Client: The target is a four helix bundle protein from Flavobacteriales: MASQIFRSGTSIGSNVAEAQNAESKKDFIHKFKIAAKEADELQYWLKLCEQSQHYPTPDKLINDDLKSIIKIMSKIISSSKQG
The starting binder is a nanobody: EVQLVESGGGVVQPGGSLRLSCAASGFIFALYQMYWYRQAAGIERELIASISVSGRTDYVDSVKGRFTISRDNSENTMYLQMNSLRAEDTGLYYCASIFGLFAYAGDEKYYYWGQGTLVTVSS

Predicted complex (target, then binder):
């Protein structure tokens, strides 16, 4: 559980960093959407773990932070397309 | 380029108050967990307060009830309200940041760090 979150967080974090160094607005949006898709996939995987008695229950604190990250990323993507 | 710039330090009498600010740029502030550390002369830097992406706060016992960490994502700024200051609170105060999902398993070597602001509590 913790090592899977770390690996996913590393991938998401590296894509966010790549987007922060983007050369254009289109490049930023493209790279940032990759990070957002990975965050959505992690959330889906954590929900499957919660519903399965065969996997450990995810830490509630990590789930709360992931929800906030996904929400913030969605707002950033939406705002970037408008501007 | 990532920058964290602390301000608000100064000289204050015991029992006094100070408010520190940490202005952030070069990264998406709202996605990062933020920290205050302090370093007294001759001692290793110590974590004193944190605030998560979701706004959850945590404090070391020595500052609980006296210090309040907060963040304003619209201003890309974190704050530390320090009340009931004591001589042992004297030190250099640093802000630090890490991508929010790293906060649970990340290493301090991946933190962005500020340069610090000096707080002196003297009688």
């Amino acid at each position: 559980m913790a090592s899977q979150i770390f690996r996913s967080g590393t991938s998401i974090g590296s894509n966010v960093a790549e987007a922060q160094n983007a050369e254009s607005k289109k490049d930023f949006i493209h790279k940032f959407k990759i990070a957002a898709k990975e965050a959505d996939e992690l959330q889906y995987w954590l929900k499957l773990c919660e519903q399965s008695q065969h996997y450990p229950t995810p830490d509630k604190l990590i789930n709360d932070d992931l929800k906030s990250i996904i929400k913030i990323m969605s707002k950033i993507i939406s705002s970037s397309k408008q501007g | 380029e990532v920058q964290l710039v602390e301000s608000g330090g100064g000289v204050v009498q015991p029992g006094g108050s100070l408010r520190l600010s940490c202005a952030a740029s070069g990264f998406i502030f709202a996605l990062y967990q933020m920290y205050w550390y302090r370093q007294a002369a001759g001692i290793e830097r110590e974590l004193i307060a944190s605030i998560s992406v979701s706004g959850r706060t945590d404090y070391v016992d020595s500052v609980k009830g006296r210090f309040t960490i907060s963040r304003d994502n619209s201003e890309n700024t974190m704050y530390l309200q320090m009340n009931s200051l004591r001589a042992e609170d004297t030190g250099l105060y640093y802000c630090a940041s890490i991508f929010g999902l790293f906060a649970y398993a990340g290493d301090e070597k991946y933190y962005y760090w500020g340069q610090g602001t000096l707080v002196t509590v003297s009688s």
Where do they meet?

Consultant: On a helical face of the target, where hydrophobic residues such as Phe6, Val16, Phe32 and Ile69 are accompanied by polar Gln20 and Asp65. All structures and binding effects here are computed, not measured. Numbering runs sequentially along each chain, without an antibody scheme.

Client: Binder Phe27 grazes target Gln20, and Ser54 hydrogen-bonds to target Asp65. What happens to affinity with Phe27 to Leu and Ser54 to Asn?

Consultant: Predicted affinity rises, making this the best design so far. Leu27 still grazes Gln20, while Asn54 hydrogen-bonds to target Asp65, Ser68 and the Asp64 backbone. The amide's longer reach may help, though either mutation could be responsible.

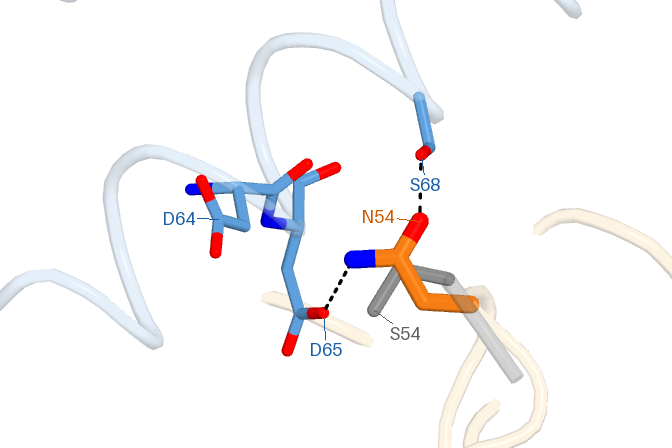
Ser54 to Asn beside target Asp64, Asp65 and Ser68, with the old side chain gray, the new orange and target residues blue. Only one of the repeated predictions is pictured each time, with dashes for its possible hydrogen bonds; the text counts only contacts that most of the models share.

Client: Asn54 makes those bonds, and binder Arg56 lies against target Leu61 and salt-bridges Asp65. Asn54 to His with Arg56 to Thr: keep or toss?

Consultant: Toss; predicted binding worsens. His54 still bonds to target Asp65 and Ser68, but Thr56 only brushes Leu61. Losing arginine's reach and charge beside an acidic patch is a plausible cost.

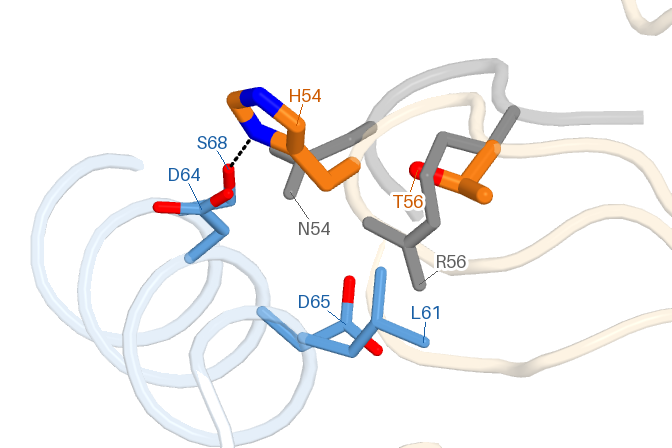
Asn54 to His and Arg56 to Thr near target Leu61, Asp64, Asp65 and Ser68.

Client: Binder Leu31 nestles among target Val16, Phe32, Ile69, Ile72 and Met73. Should I expect Leu31 to Arg, with the salt-bridging Arg56 to Lys, to leave binding intact or change it?

Consultant: Change it, much for the worse, in the prediction. No reliable arrangement of the complex emerges, so there are no contacts to read. Burying a charge in that hydrophobic patch is the likeliest problem.

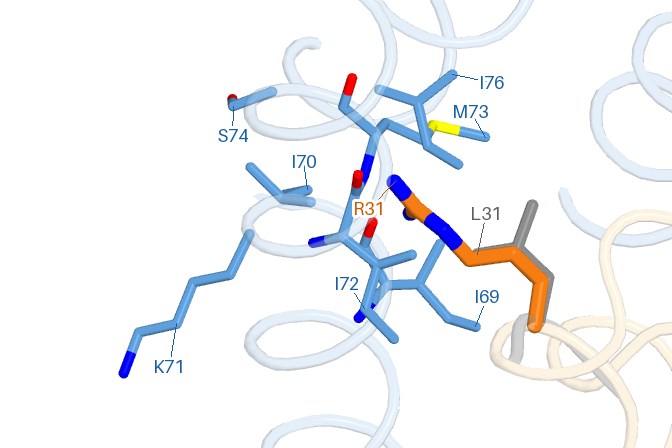
Leu31 to Arg, overlaid on the earlier pose, near target Ile69, Ile72 and Met73.

Client: Binder Leu27 skims target Gln20, and Asn54 bonds to target Asp64, Asp65 and Ser68. How does affinity respond to Leu27 to Asn and Asn54 to Arg?

Consultant: Computed affinity falls. Arg54 forms salt bridges with both aspartates, but Asn27 makes only glancing contacts, and binder Ile28 loses its bond to target Gln20 and its packing against Phe28 and Phe32. That disturbance may outweigh the new charge pairs.

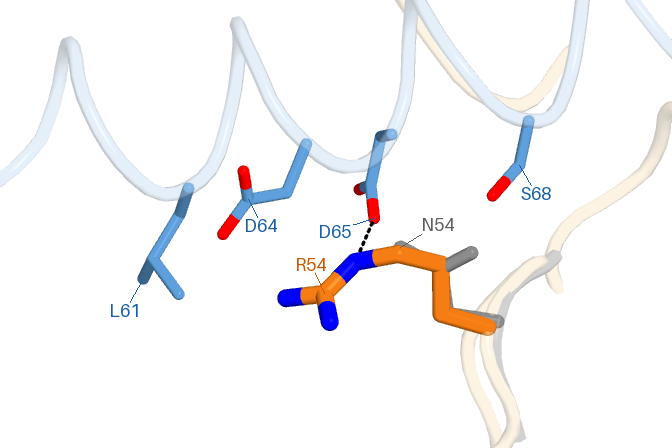
Asn54 to Arg near target Leu61, Asp64, Asp65 and Ser68.

Client: Beside the lightly engaged Leu27, binder Ile28 touches target Gln20, Phe28 and Phe32, its backbone bonding to Gln20. Keep or toss Leu27 to His with Ile28 to Leu?

Consultant: Toss; modelled binding weakens. His27 has no lasting contact, and Leu28 gains target Ile76 but loses Phe28 and the backbone bond. Isoleucine's shape may position this loop better.

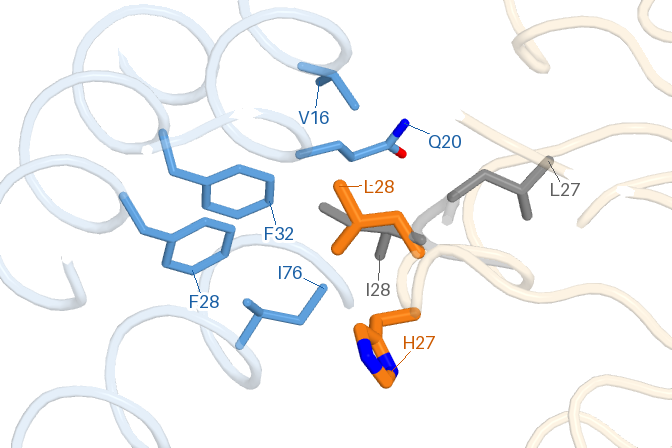
Leu27 to His and Ile28 to Leu near target Gln20, Phe28, Phe32 and Ile76.

Client: With Leu27 grazing target Gln20 and Arg56 meeting target Leu61 and Asp65, would Leu27 to Phe and Arg56 to Thr leave binding intact?

Consultant: They are predicted to change it for the worse. Phe27 still grazes Gln20, Thr56 forfeits the salt bridge, and binder Tyr32 loses a hydrogen bond to Gln20. Both steps with Thr56 fare worse, which casts suspicion on it without isolating it.

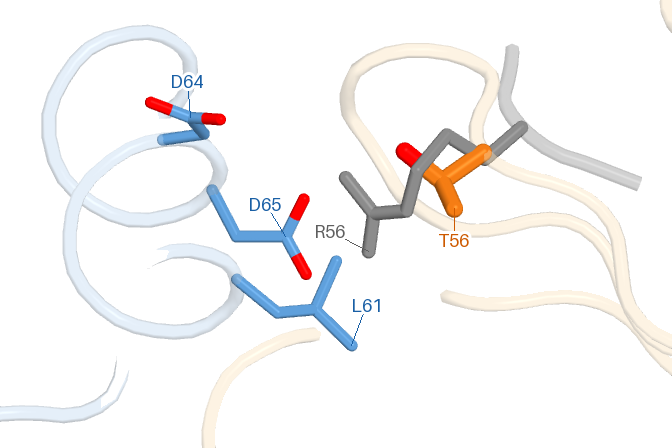
Arg56 to Thr near target Leu61, Asp64 and Asp65.

Client: What happens to affinity with Leu31 to Ile, in the target's hydrophobic patch, and Arg56 to Lys, at the bridge to target Asp65?

Consultant: Predicted affinity drops. Ile31 retains target Val16, Ile69 and Ile72 but misses Phe32 and Met73, while Lys56 pairs with target Asp64 instead. Branching nearer the backbone probably fills the patch less well, though the shifted bridge may also matter.

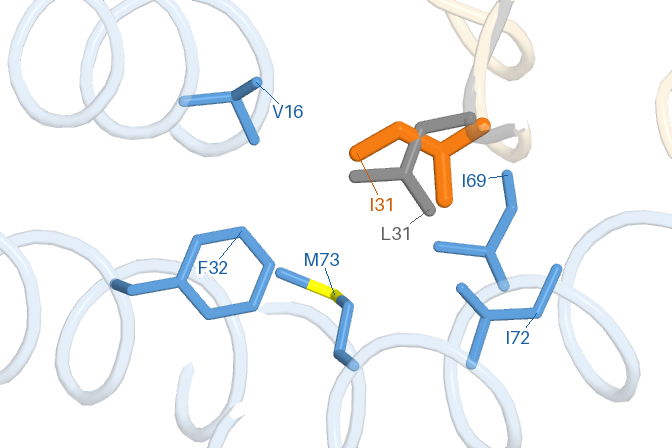
Leu31 to Ile near target Val16, Phe32, Ile69, Ile72 and Met73.

Client: Binder Leu101 rests on target Leu66 and Ile69. Binder Tyr104 covers target Leu61, Ile62 and Asp65, bonding to Asp65 and the Leu61 backbone. Leu101 to Val with Tyr104 to Trp: keep or toss?

Consultant: Toss; computed binding worsens. Val101 reaches only target Gly9, and Trp104 lies against target Ile5 and Ile62 without either hydrogen bond. Valine seems too short, and tryptophan lacks tyrosine's hydroxyl.

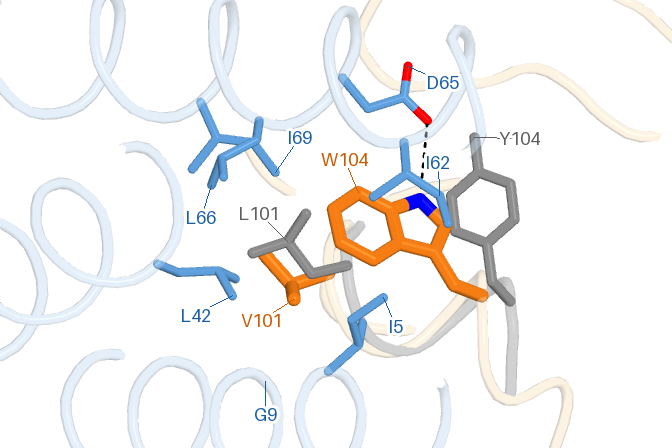
Leu101 to Val and Tyr104 to Trp near target Ile5, Gly9, Ile62, Asp65, Leu66 and Ile69.

Client: Ile28 bonds to target Gln20, and Tyr104 to target Leu61 and Asp65. Should I expect Ile28 to Tyr and Tyr104 to His to change binding?

Consultant: Yes, for the worse, as modelled. Tyr28 keeps the packing and adds target Ile76, but loses the Gln20 bond. His104 bonds to Asp65 but no longer to Leu61. Extra packing apparently cannot replace those hydrogen bonds.

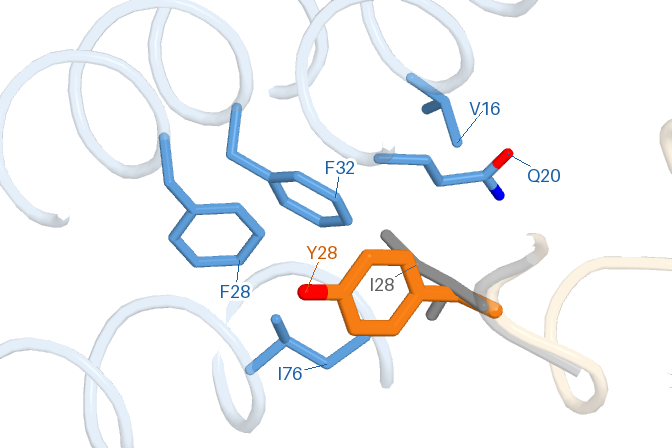
Ile28 to Tyr near target Gln20, Phe28, Phe32 and Ile76.

Client: Binder Leu31 fills the hydrophobic patch, and Ser52 just brushes target Asp65. Keep or toss Leu31 to Val with Ser52 to Asp?

Consultant: Toss; predicted binding is far worse, and the binder cannot be placed with confidence. Reasoning from chemistry alone, valine may underfill the patch while Asp52 repels target Asp65.

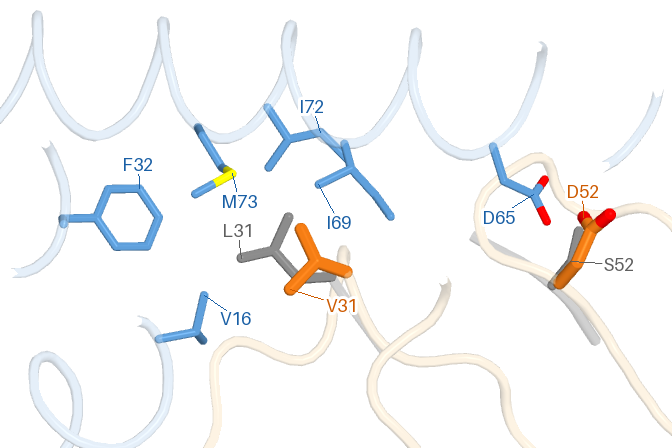
Leu31 to Val and Ser52 to Asp near target Val16, Phe32, Asp65 and Ile69.

Client: Binder Val53 touches target Asp65 and Ile69, and Arg56 meets target Leu61 and Asp65. What do Val53 to Asn and Arg56 to Asn do to affinity?

Consultant: Modelled affinity falls. Asn53 keeps valine's contacts and adds a bond to the Asp65 backbone, but Asn56 hardly reaches the target, and binder Asn54 loses its Asp65 bond. The losses around that aspartate probably exceed the gain.

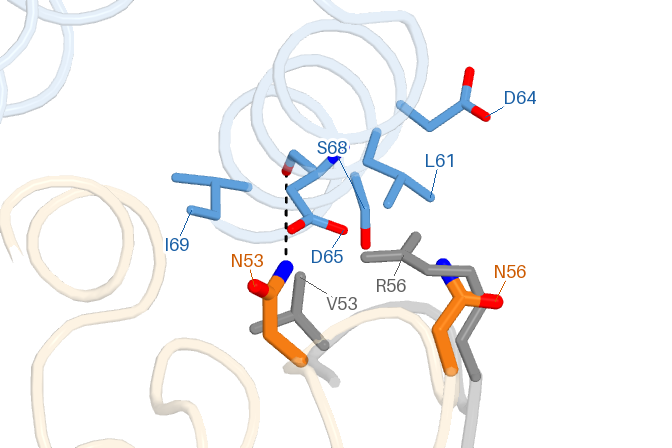
Val53 to Asn and Arg56 to Asn near target Leu61, Asp65 and Ile69.

Client: Binder Phe102 sits against target Phe6 and Thr10, while binder Tyr111 has no persistent contact. Phe102 to Leu with Tyr111 to His: keep or toss?

Consultant: Keep; predicted binding improves greatly, and this becomes the best design so far. Leu102 touches target Phe6, Gly9 and Thr10, and binder Leu101 regains contact with Gly9. A smaller side chain may let the loop settle closer to the helix. His111 stays out of steady contact, but could contribute indirectly.

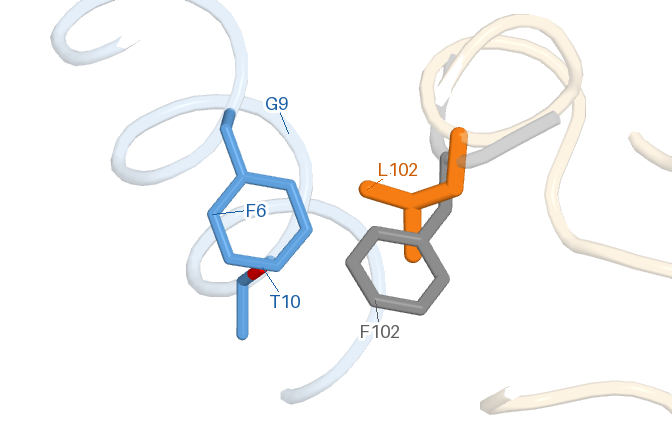
Phe102 to Leu near target Phe6, Gly9 and Thr10.

Client: Leu102 makes those contacts, and binder Ala105 touches target Phe6. Should Leu102 to Gly and Ala105 to Gly leave binding intact or change it?

Consultant: Leave it roughly intact, by the prediction, so the best design so far stands. Gly102 loses steady contact and Gly105 skims target Gly9 and Gly13, while binder Phe99 picks up target Ile69. The loop may compensate, or shedding phenylalanine's bulk may matter more than leucine's own contacts.

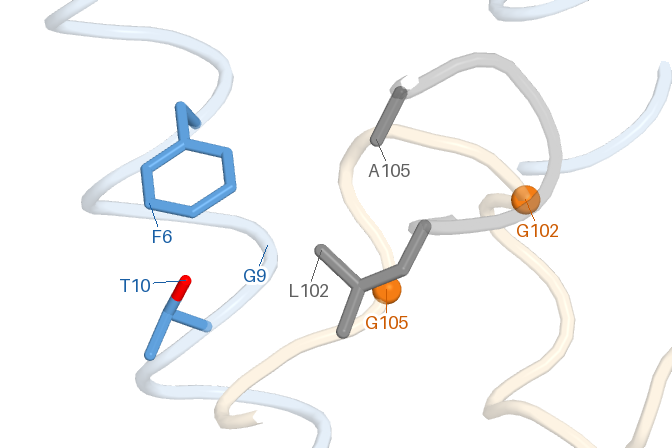
Leu102 to Gly and Ala105 to Gly near target Phe6, Gly9 and Thr10.

Client: Leu31 occupies the hydrophobic patch, and Leu102 lies against target Phe6, Gly9 and Thr10. What happens to affinity with Leu31 to Arg and Leu102 to Gln?

Consultant: Computed affinity falls sharply, leaving no trustworthy structure. Both steps with Arg31 end this way, so buried charge is the main suspect, and glutamine's share is unknown.

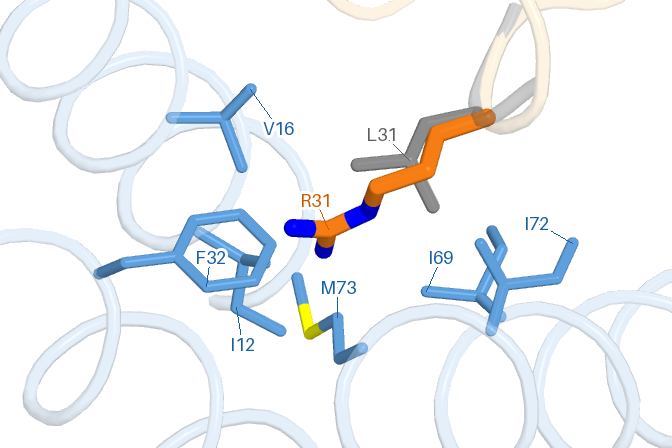
Leu31 to Arg, overlaid on the earlier pose, near target Ile12, Val16, Phe32 and Ile69.

Client: In the best design so far, Leu27 grazes target Gln20, and Asn54 now only brushes target Asp64, Asp65 and Ser68. Leu27 to Phe with Asn54 to Ser: keep or toss?

Consultant: Toss; predicted binding worsens. Binder Ser54 and Ser52 bond to Asp65 and Phe27 grazes Gln20, but binder Gly26 and Tyr32 lose their Gln20 bonds. The advantage of Leu27 with Asn54 may therefore lie partly around Gln20, rather than in asparagine's own bonds.

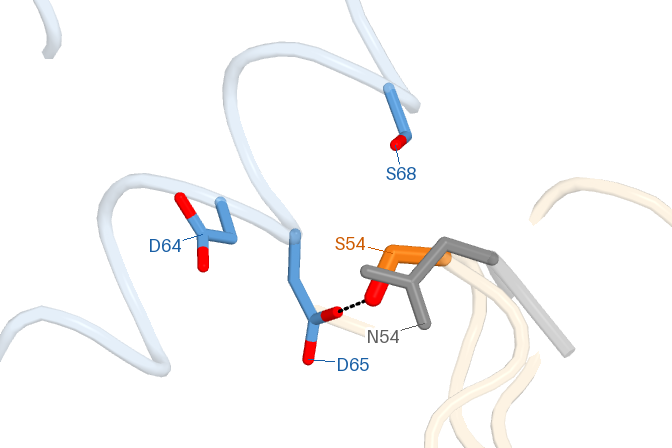
Asn54 to Ser near target Asp64, Asp65 and Ser68.

Client: Binder Arg56 now just rests on target Leu61, and Phe99 covers target Ile12, Gly13 and Val16. Would Arg56 to Met and Phe99 to His leave binding intact or change it?

Consultant: Change it, with a large predicted loss. The binder's placement is too uncertain for contacts to explain it. Polar histidine may suit that nonpolar surface poorly, though Met56 could share the blame.

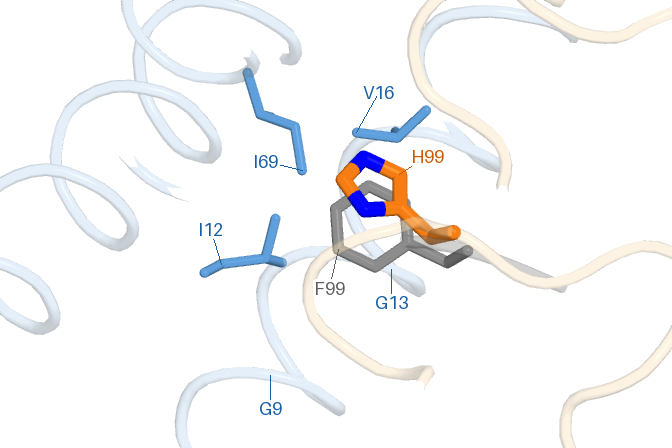
Phe99 to His near target Gly9, Ile12, Gly13, Val16 and Ile69.

Client: Which design comes out best overall?

Consultant: The one carrying Phe27 to Leu, Ser54 to Asn, Phe102 to Leu and Tyr111 to His. It is predicted to bind far better than the start, with moderate confidence in its interface: EVQLVESGGGVVQPGGSLRLSCAASGLIFALYQMYWYRQAAGIERELIASISVNGRTDYVDSVKGRFTISRDNSENTMYLQMNSLRAEDTGLYYCASIFGLLAYAGDEKYHYWGQGTLVTVSS

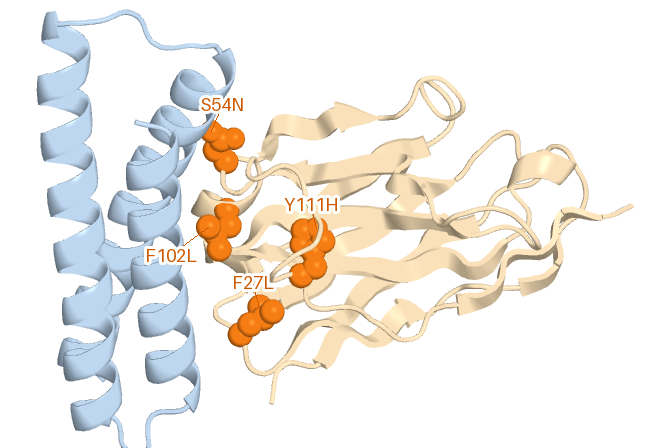
The final complex, with the target pale blue, the binder pale orange and side chains that differ from the start as orange spheres.

Client: What does this target want from a binder?

Consultant: The predictions favor a fitted hydrophobic centre: binder Leu31 in the patch around target Phe32 and Ile69, Phe99 over target Gly13 and Val16, and Leu101 reaching target Leu66. Beside target Phe6, they favor something smaller than phenylalanine at binder position 102.

Around that centre, they favor hydrogen bonds to target Gln20 from binder Tyr32 and the Gly26 and Ile28 backbones, with Leu27 and Asn54 retained together. Near target Leu61 and Asp65, they prefer the binder's hydroxyl-bearing Tyr104 and long, positive Arg56.

They disfavor charged or beta-branched residues at binder position 31, leucine or tyrosine at 28, histidine at 99 and aspartate at 52. Every step pairs two mutations, so each preference at a single position remains an inference.